Mutating a nanobody against an MmcQ/YjbR family protein

The target, an MmcQ/YjbR family DNA-binding protein from Phenylobacterium: MTSDEFRALVLSFPDVEEGFNMASVVFKANGKVVARLLSQTEAMLAGMTYDERELLLESRPEVFRITPHYKDYRGVIARLAPLDSDTCRLLLERRWREAAPKSLVKAFDAAKERDRGSPA

The starting nanobody: QVQLQESGGGLVQAGGSLRLSCAASGRTSDVEAYGWFRQAPGKEREFVAAVNWNGSSTYNADSVKGRFTISRDNAKNTVSLQMNSLKPEDTAVYYCAALRLDYRRYPLDLYWGQGTQVTVSS

The predicted pose of the binder on its target:
Amino acid sequence: MTSDEFRALVLSFPDVEEGFNMASVVFKANGKVVARLLSQTEAMLAGMTYDERELLLESRPEVFRITPHYKDYRGVIARLAPLDSDTCRLLLERRWREAAPKSLVKAFDAAKERDRGSPA
Amino acid sequence: QVQLQESGGGLVQAGGSLRLSCAASGRTSDVEAYGWFRQAPGKEREFVAAVNWNGSSTYNADSVKGRFTISRDNAKNTVSLQMNSLKPEDTAVYYCAALRLDYRRYPLDLYWGQGTQVTVSS
Repeated sequence: MTSDEFRALVLSFPDVEEGFNMASVVFKANGKVVARLLSQTEAMLAGMTYDERELLLESRPEVFRITPHYKDYRGVIARLAPLDSDTCRLLLERRWREAAPKSLVKAFDAAKERDRGSPA
Repeated sequence: QVQLQESGGGLVQAGGSLRLSCAASGRTSDVEAYGWFRQAPGKEREFVAAVNWNGSSTYNADSVKGRFTISRDNAKNTVSLQMNSLKPEDTAVYYCAALRLDYRRYPLDLYWGQGTQVTVSS
């Protein structure tokens, strides 16, 4: 996916705010980091345990990597070009659900249930 | 969801070998990677090795590099850890783990086996 597609996808989740700090674009929900756009080619996806990251890195080593700078953060670096939008959406949604207020997550789930009943 | 059952643990002398096996069952079609972790008494759980879903890519922690080999048998739905040149420091409970991506619900689930004891005597 492109960096513009990534940005649009992150901002599609309710109450996600775009900002800039630590020399990168940051996306937050409820004051918590959901993701960073590190460059035109790479993003940081937050919200995983170190054990999950170890297996995720091996699942798709052409997509996922880590650096010494981010080793102690609960997140992973993704190369945007080989990253598919479905995988990206799933990882972003998981972190957004963890970060967002419970009432907002409930509203999101109610809307999603109505949409699952729609003809595709 | 995903059930994991380890086997092959036991007592072995230093320099010896063991082969651990992990049988996976349940909703395994969405599993993206399998791994082995270990925990010695009084220590934090430690990553040992990982393999991707089809067995084409593997990674070992530095502490076991060159001695342990993780492998996957897709037909039998098993993950194995061949442990050679065992040291007393390798004494731990070994856990199989599976990372599942569910594109229709939550994206990331980590499942654990019950563990198997490996004891390496000097």

The site is mostly helical. One stretch of the target mixes acidic D51, E52, E54 and E58 with hydrophobic L55 and L56, and another presents L90, L91 and R94. Every structure and binding effect described here is computed, not measured.

Numbering is sequential along each chain and follows no antibody scheme. Residues belong to the nanobody unless marked as the target's. The baseline is the best design so far, initially the starting nanobody.

1. Q: In CDR1, S29 has no steady target contact and E32 forms a salt bridge with target R60. In CDR2, Y59 grazes target E54 and E58. Do S29F, E32N and Y59T together rate as positive, negative or null for predicted affinity? A: Positive, and this becomes the baseline. F29 still has no steady contact, N32 brushes target S59, and T59 hydrogen-bonds to target E58. The salt bridge appears dispensable, but no single mutation can take the credit.

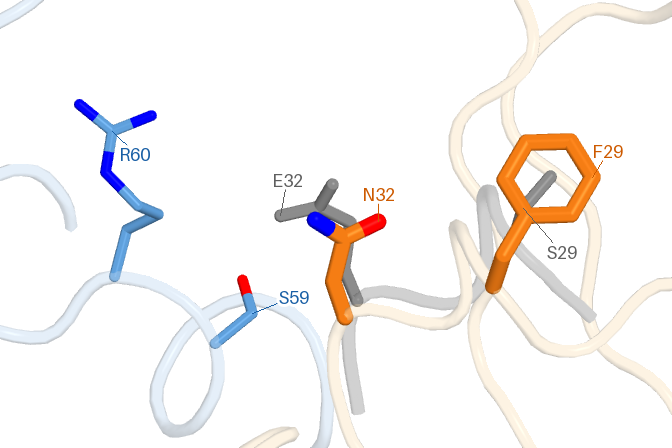
E32N and S29F with target S59 and R60, showing old side chains in gray, new ones in orange and target residues in blue. The close-ups each come from a single predicted structure, whose polar contacts are dashed; the text counts only contacts that most of the models share.

2. Q: In CDR3, Y103 rests against target D86 and L90, and P107 against target R94. Is predicted binding up, down or flat after Y103R and P107R? A: Far up, and both are carried forward. R103 forms a salt bridge with target D84 and a hydrogen bond with target T87, though it sits near the like-charged target R60. R107 only skims target L90. Y106 gains contact with target R89, while L108 loses target L91 and L110 loses target L55. The new polar bonds may help, as may freeing the loop from proline.

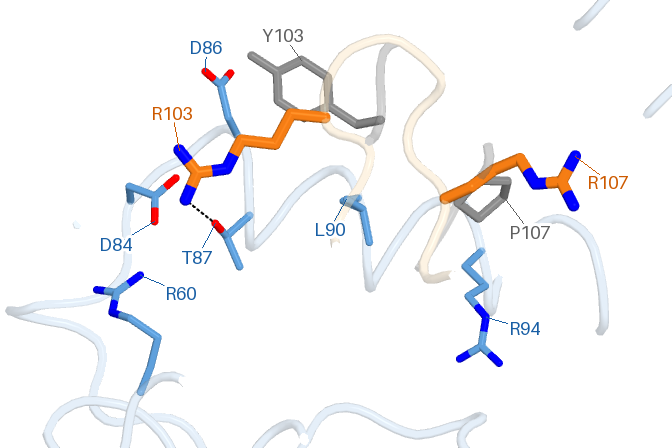
Y103R and P107R with target R60, D84, D86, T87, L90 and R94.

3. Q: T59 hydrogen-bonds to target E58, and R107 skims target L90. What is your call on T59Y with R107L: keep, cut or indifferent? A: Cut; predicted binding worsens sharply. Y59 merely grazes target E54 and E58, and L107 gains no real packing on target L90. Bulk at 59 or the lost charge at 107 could be responsible.

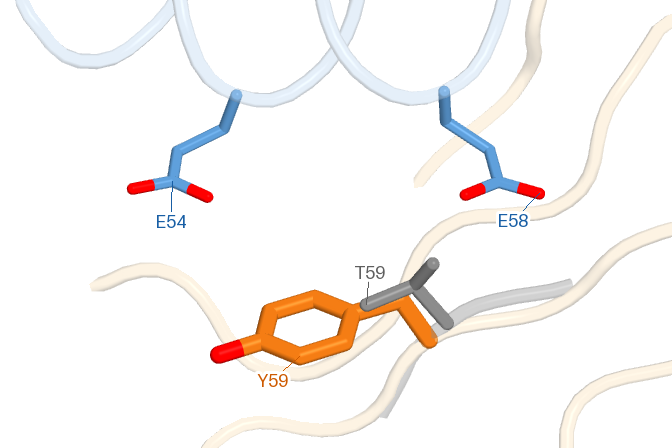
T59Y with target E54 and E58.

4. Q: T59 bonds to target E58. In CDR3, L99 lies against target L55 and L56, and L108 against target E52 and R94. Are T59K, L99S and L108I positive, negative or null for affinity? A: Strongly negative, by prediction. The complex cannot be modelled reliably, so the new contacts are unknown. Serine probably covers the target leucines poorly, though all three mutations are suspects.

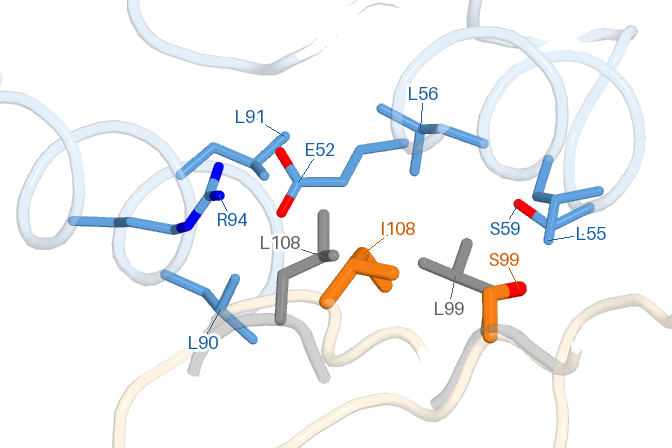
L108I and L99S laid onto the baseline pose, with target E52, L55, L56 and R94.

5. Q: T59 bonds to target E58, while L101 in CDR3 meets target L56 and L90. Up, down or flat after T59L and L101V? A: Predicted binding is far down. L59 hardly reaches target E54 and E58, and V101 keeps just a light touch on target L90. Valine may be too short, and leucine offers an acidic patch no polar partner.

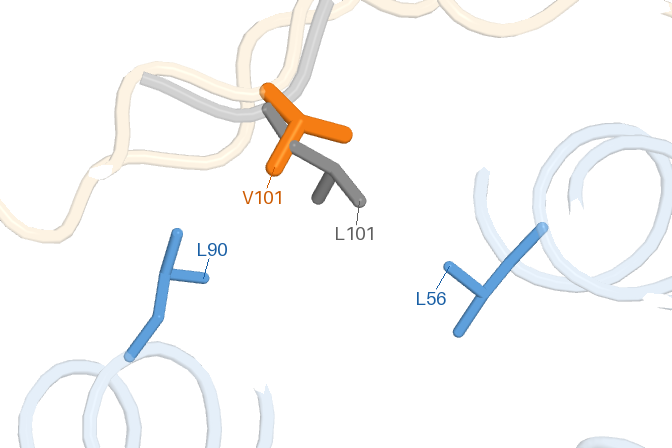
L101V with target L56 and L90.

6. Q: R103 pairs with target D84 and bonds to target T87, close to target R60. Keep, cut or indifferent for R103H? A: Keep; predicted binding improves, giving a new baseline. H103 nestles against target D86, T87 and L90, and L108 regains target L91. A compact, mostly neutral ring plausibly fits here while easing the repulsion from target R60.

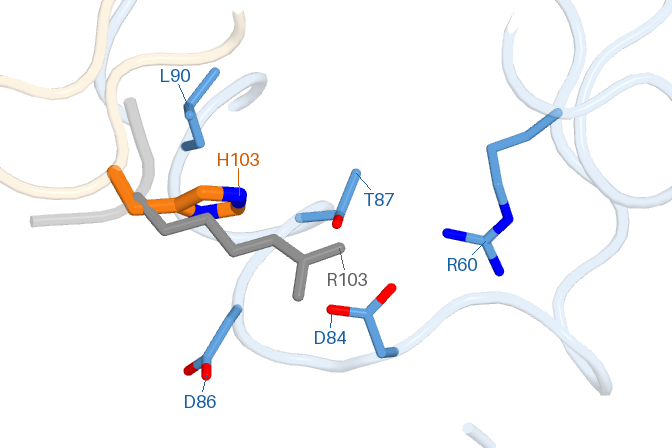
R103H with target R60, D84, D86, T87 and L90.

7. Q: L101 contacts target L90, and L108 sits against target E52, L91 and R94. Would you rate L101Y with L108W positive, negative or null? A: Very negative for predicted affinity. No dependable bound arrangement emerges. The aromatic rings may be too large for spaces that leucine fills, but the two mutations cannot be separated.

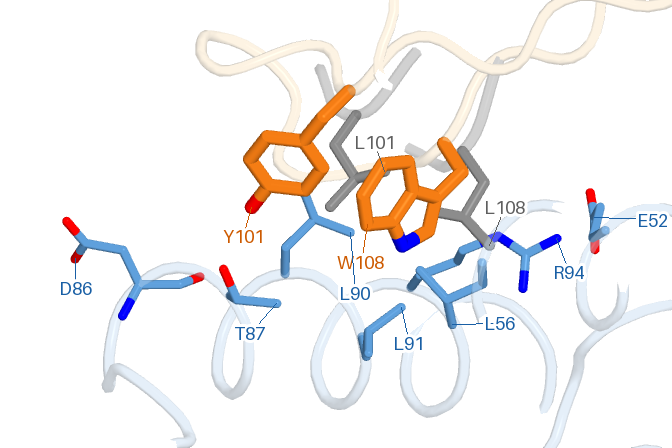
L108W and L101Y overlaid on the baseline pose, with target E52, L56, L90, L91 and R94.

8. Q: N52 in CDR2 leans on target E58. Is binding up, down or flat after N52H? A: Down, by a wide computed margin. H52 lies against target S59 and P61 instead. F47, A50 and W53 gain contacts, but A33 loses target L55 and S59, and framework F37 loses target D51. The larger side chain seems to shift how the nanobody sits on the helix.

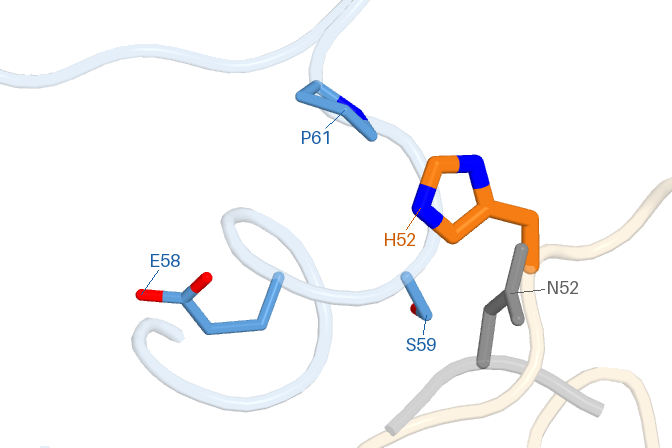
N52H with target E58, S59 and P61.

9. Q: S57 in CDR2 hydrogen-bonds to target E58, and L110 in CDR3 covers target D51 and E52. Your call on S57R with L110N: keep, cut or indifferent? A: Cut; modelled binding is much worse. R57 forms a salt bridge with target E58, bonds to its backbone and meets target P61, while N110 touches and hydrogen-bonds to target E52. However, T58 and T59 lose their backbone hydrogen bonds to target E58. The new bonds apparently cannot repay that loss, the loss of leucine, or both.

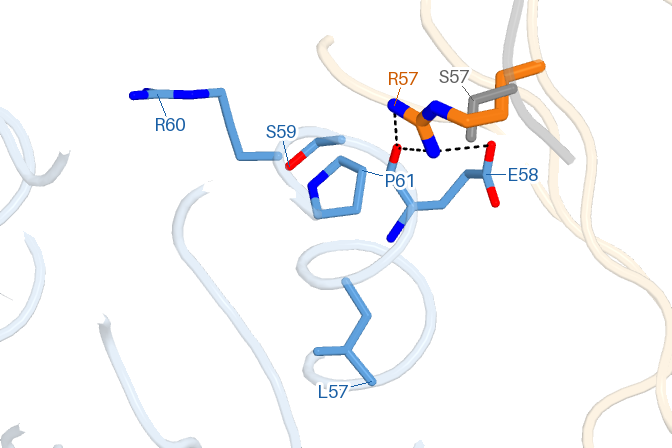
S57R with target E58, P61 and their neighbours.

10. Q: A33 in CDR1 sits against target L55 and S59. Is A33I positive, negative or null for affinity? A: Strongly negative in the prediction. I33 keeps both contacts and adds target E58, but L101 loses target L90 and L110 loses target D51. The extra bulk probably acts as a wedge, lifting other parts of the interface.

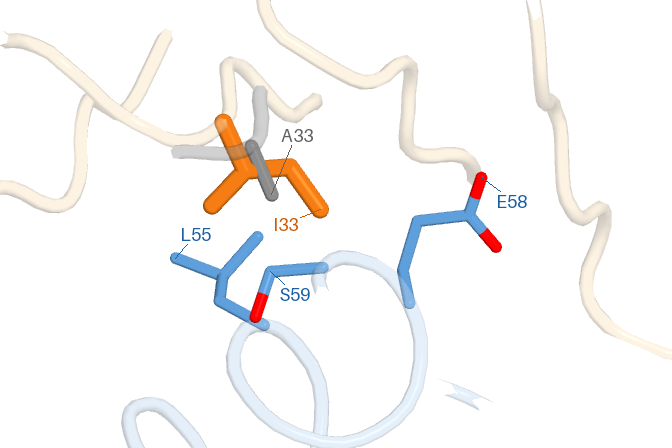
A33I with target L55, E58 and S59.

11. Q: In this baseline, T59 hydrogen-bonds to target E58 through both backbone and side chain. Up, down or flat after T59N? A: Predicted binding is about flat, so T59 stays. N59 only brushes target E58. This suggests that these bonds are not essential, at least when the replacement is small and polar.

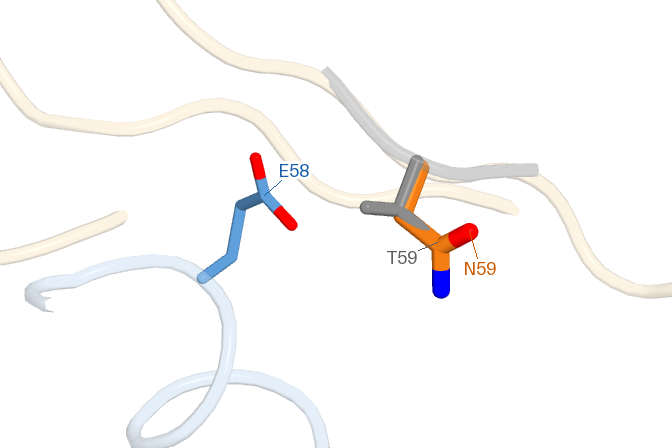
T59N with target E58.

12. Q: L99 covers target L55 and L56, and L101 meets target L90. Keep, cut or indifferent for L99N with L101Q? A: Cut; expected binding falls steeply, and the nanobody cannot be placed with confidence. Amides give up favourable bonds to water when buried against leucines, which likely undermines this hydrophobic patch.

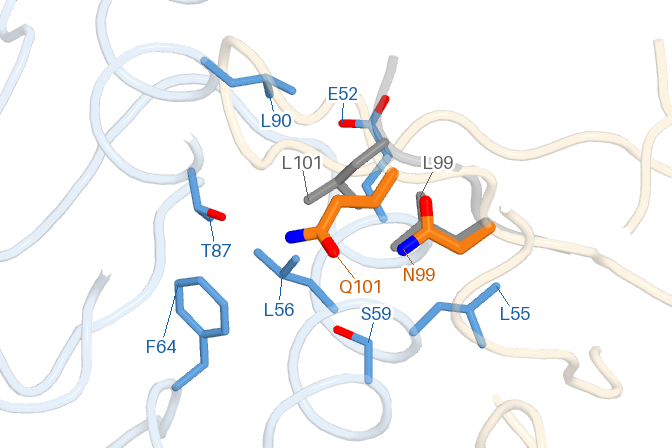
L99N and L101Q laid onto the baseline pose, with target L55, L56 and L90.

13. Q: In CDR3, Y106 lies along target R89 and E93, and R107 skims target L90 and R94. Are Y106W and R107K positive, negative or null for predicted affinity? A: Null, most likely, and the baseline stands. W106 contacts target L90 and E93 and hydrogen-bonds to the latter, while K107 keeps the same light touches. Preserving an aromatic ring and a positive charge may explain the tolerance.

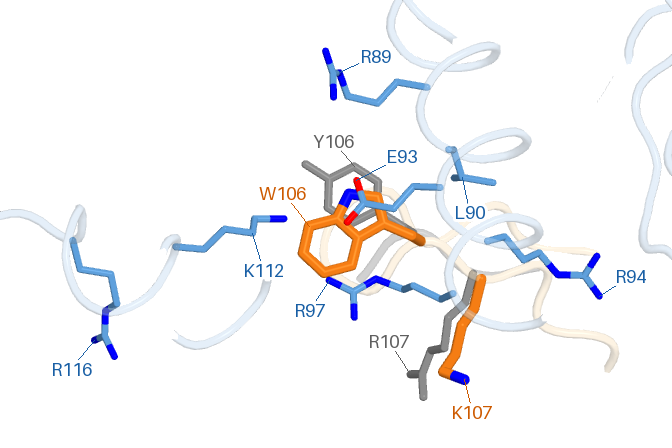
Y106W and R107K with target R89, L90, E93 and R94.

14. Q: A97 in CDR3 grazes target L55, Y106 meets target R89 and E93, and L108 meets target E52, L91 and R94. Up, down or flat after A97F, Y106N and L108Y? A: Far down in computed binding, with no trustworthy structure to inspect. Crowding at 97 or 108 and the missing ring at 106 are all possible causes.

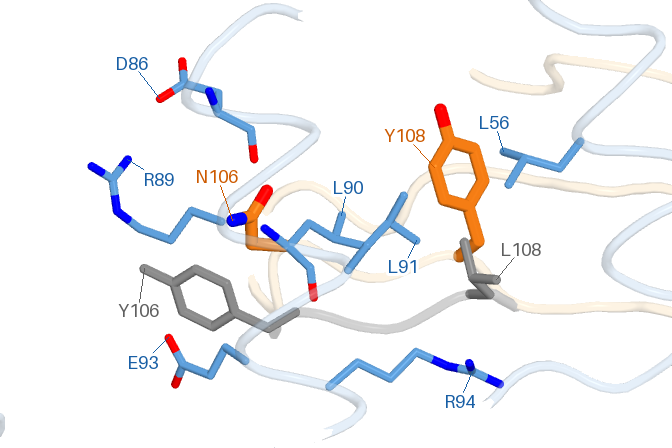
L108Y and Y106N overlaid on the baseline pose, with target R89, L91, E93 and R94.

15. Q: Y34 in CDR1 brushes target L55, N52 leans on target E58, and L108 contacts target E52, L91 and R94. Keep, cut or indifferent for Y34F, N52F and L108I? A: Cut; predicted binding worsens greatly. F34 and I108 keep the same partners, while F52 spreads across target E58, S59, R60 and P61. L99 gains target E52, but S57 loses its hydrogen bond to target E58. Given design 8, a ring at 52 is the leading suspect, though it is not isolated here.

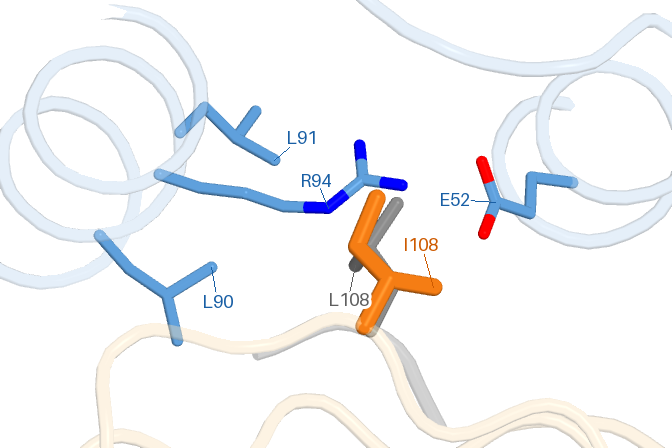
L108I with target E52, L90, L91 and R94.

The best overall is design 6, which carries S29F, E32N, Y59T, Y103H and P107R. It is predicted to bind far better than the start, and its interface is modelled with confidence.

Its sequence: QVQLQESGGGLVQAGGSLRLSCAASGRTFDVNAYGWFRQAPGKEREFVAAVNWNGSSTTNADSVKGRFTISRDNAKNTVSLQMNSLKPEDTAVYYCAALRLDHRRYRLDLYWGQGTQVTVSS

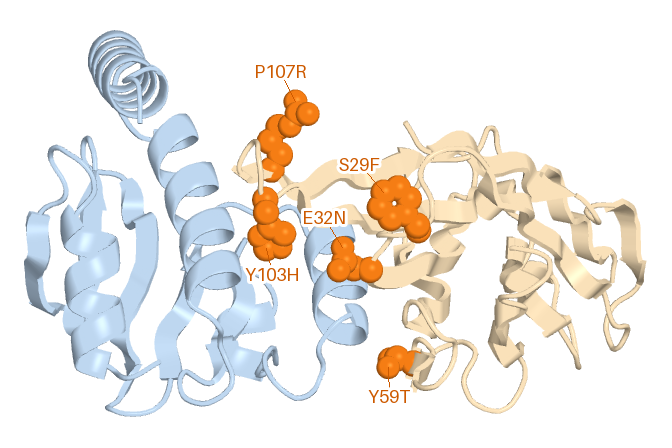
The whole final complex, with the target in pale blue, the nanobody in pale orange and side chains that differ from the start as orange spheres.

The predictions favor a binder that covers this target's leucines with its own: L99 on target L55 and L56, L101 on target L90, and L108 on target L91. F37, L110 and W112 gather around target D51, which pairs with R45. Target E58 is held by hydrogen bonds from S57, T58 and T59, with asparagine serving about as well at 59. Histidine is preferred to arginine at 103, while an aromatic at 106 with a basic residue at 107 allows some variation.

The clearest things to avoid are bulk at 33 and a ring at 52, each costly to predicted binding on its own. Every design replacing leucine at 99, 101, 108 or 110 also fares much worse, though always with several mutations at once. Added contacts are a poor bargain when they appear to unseat the rest of the interface.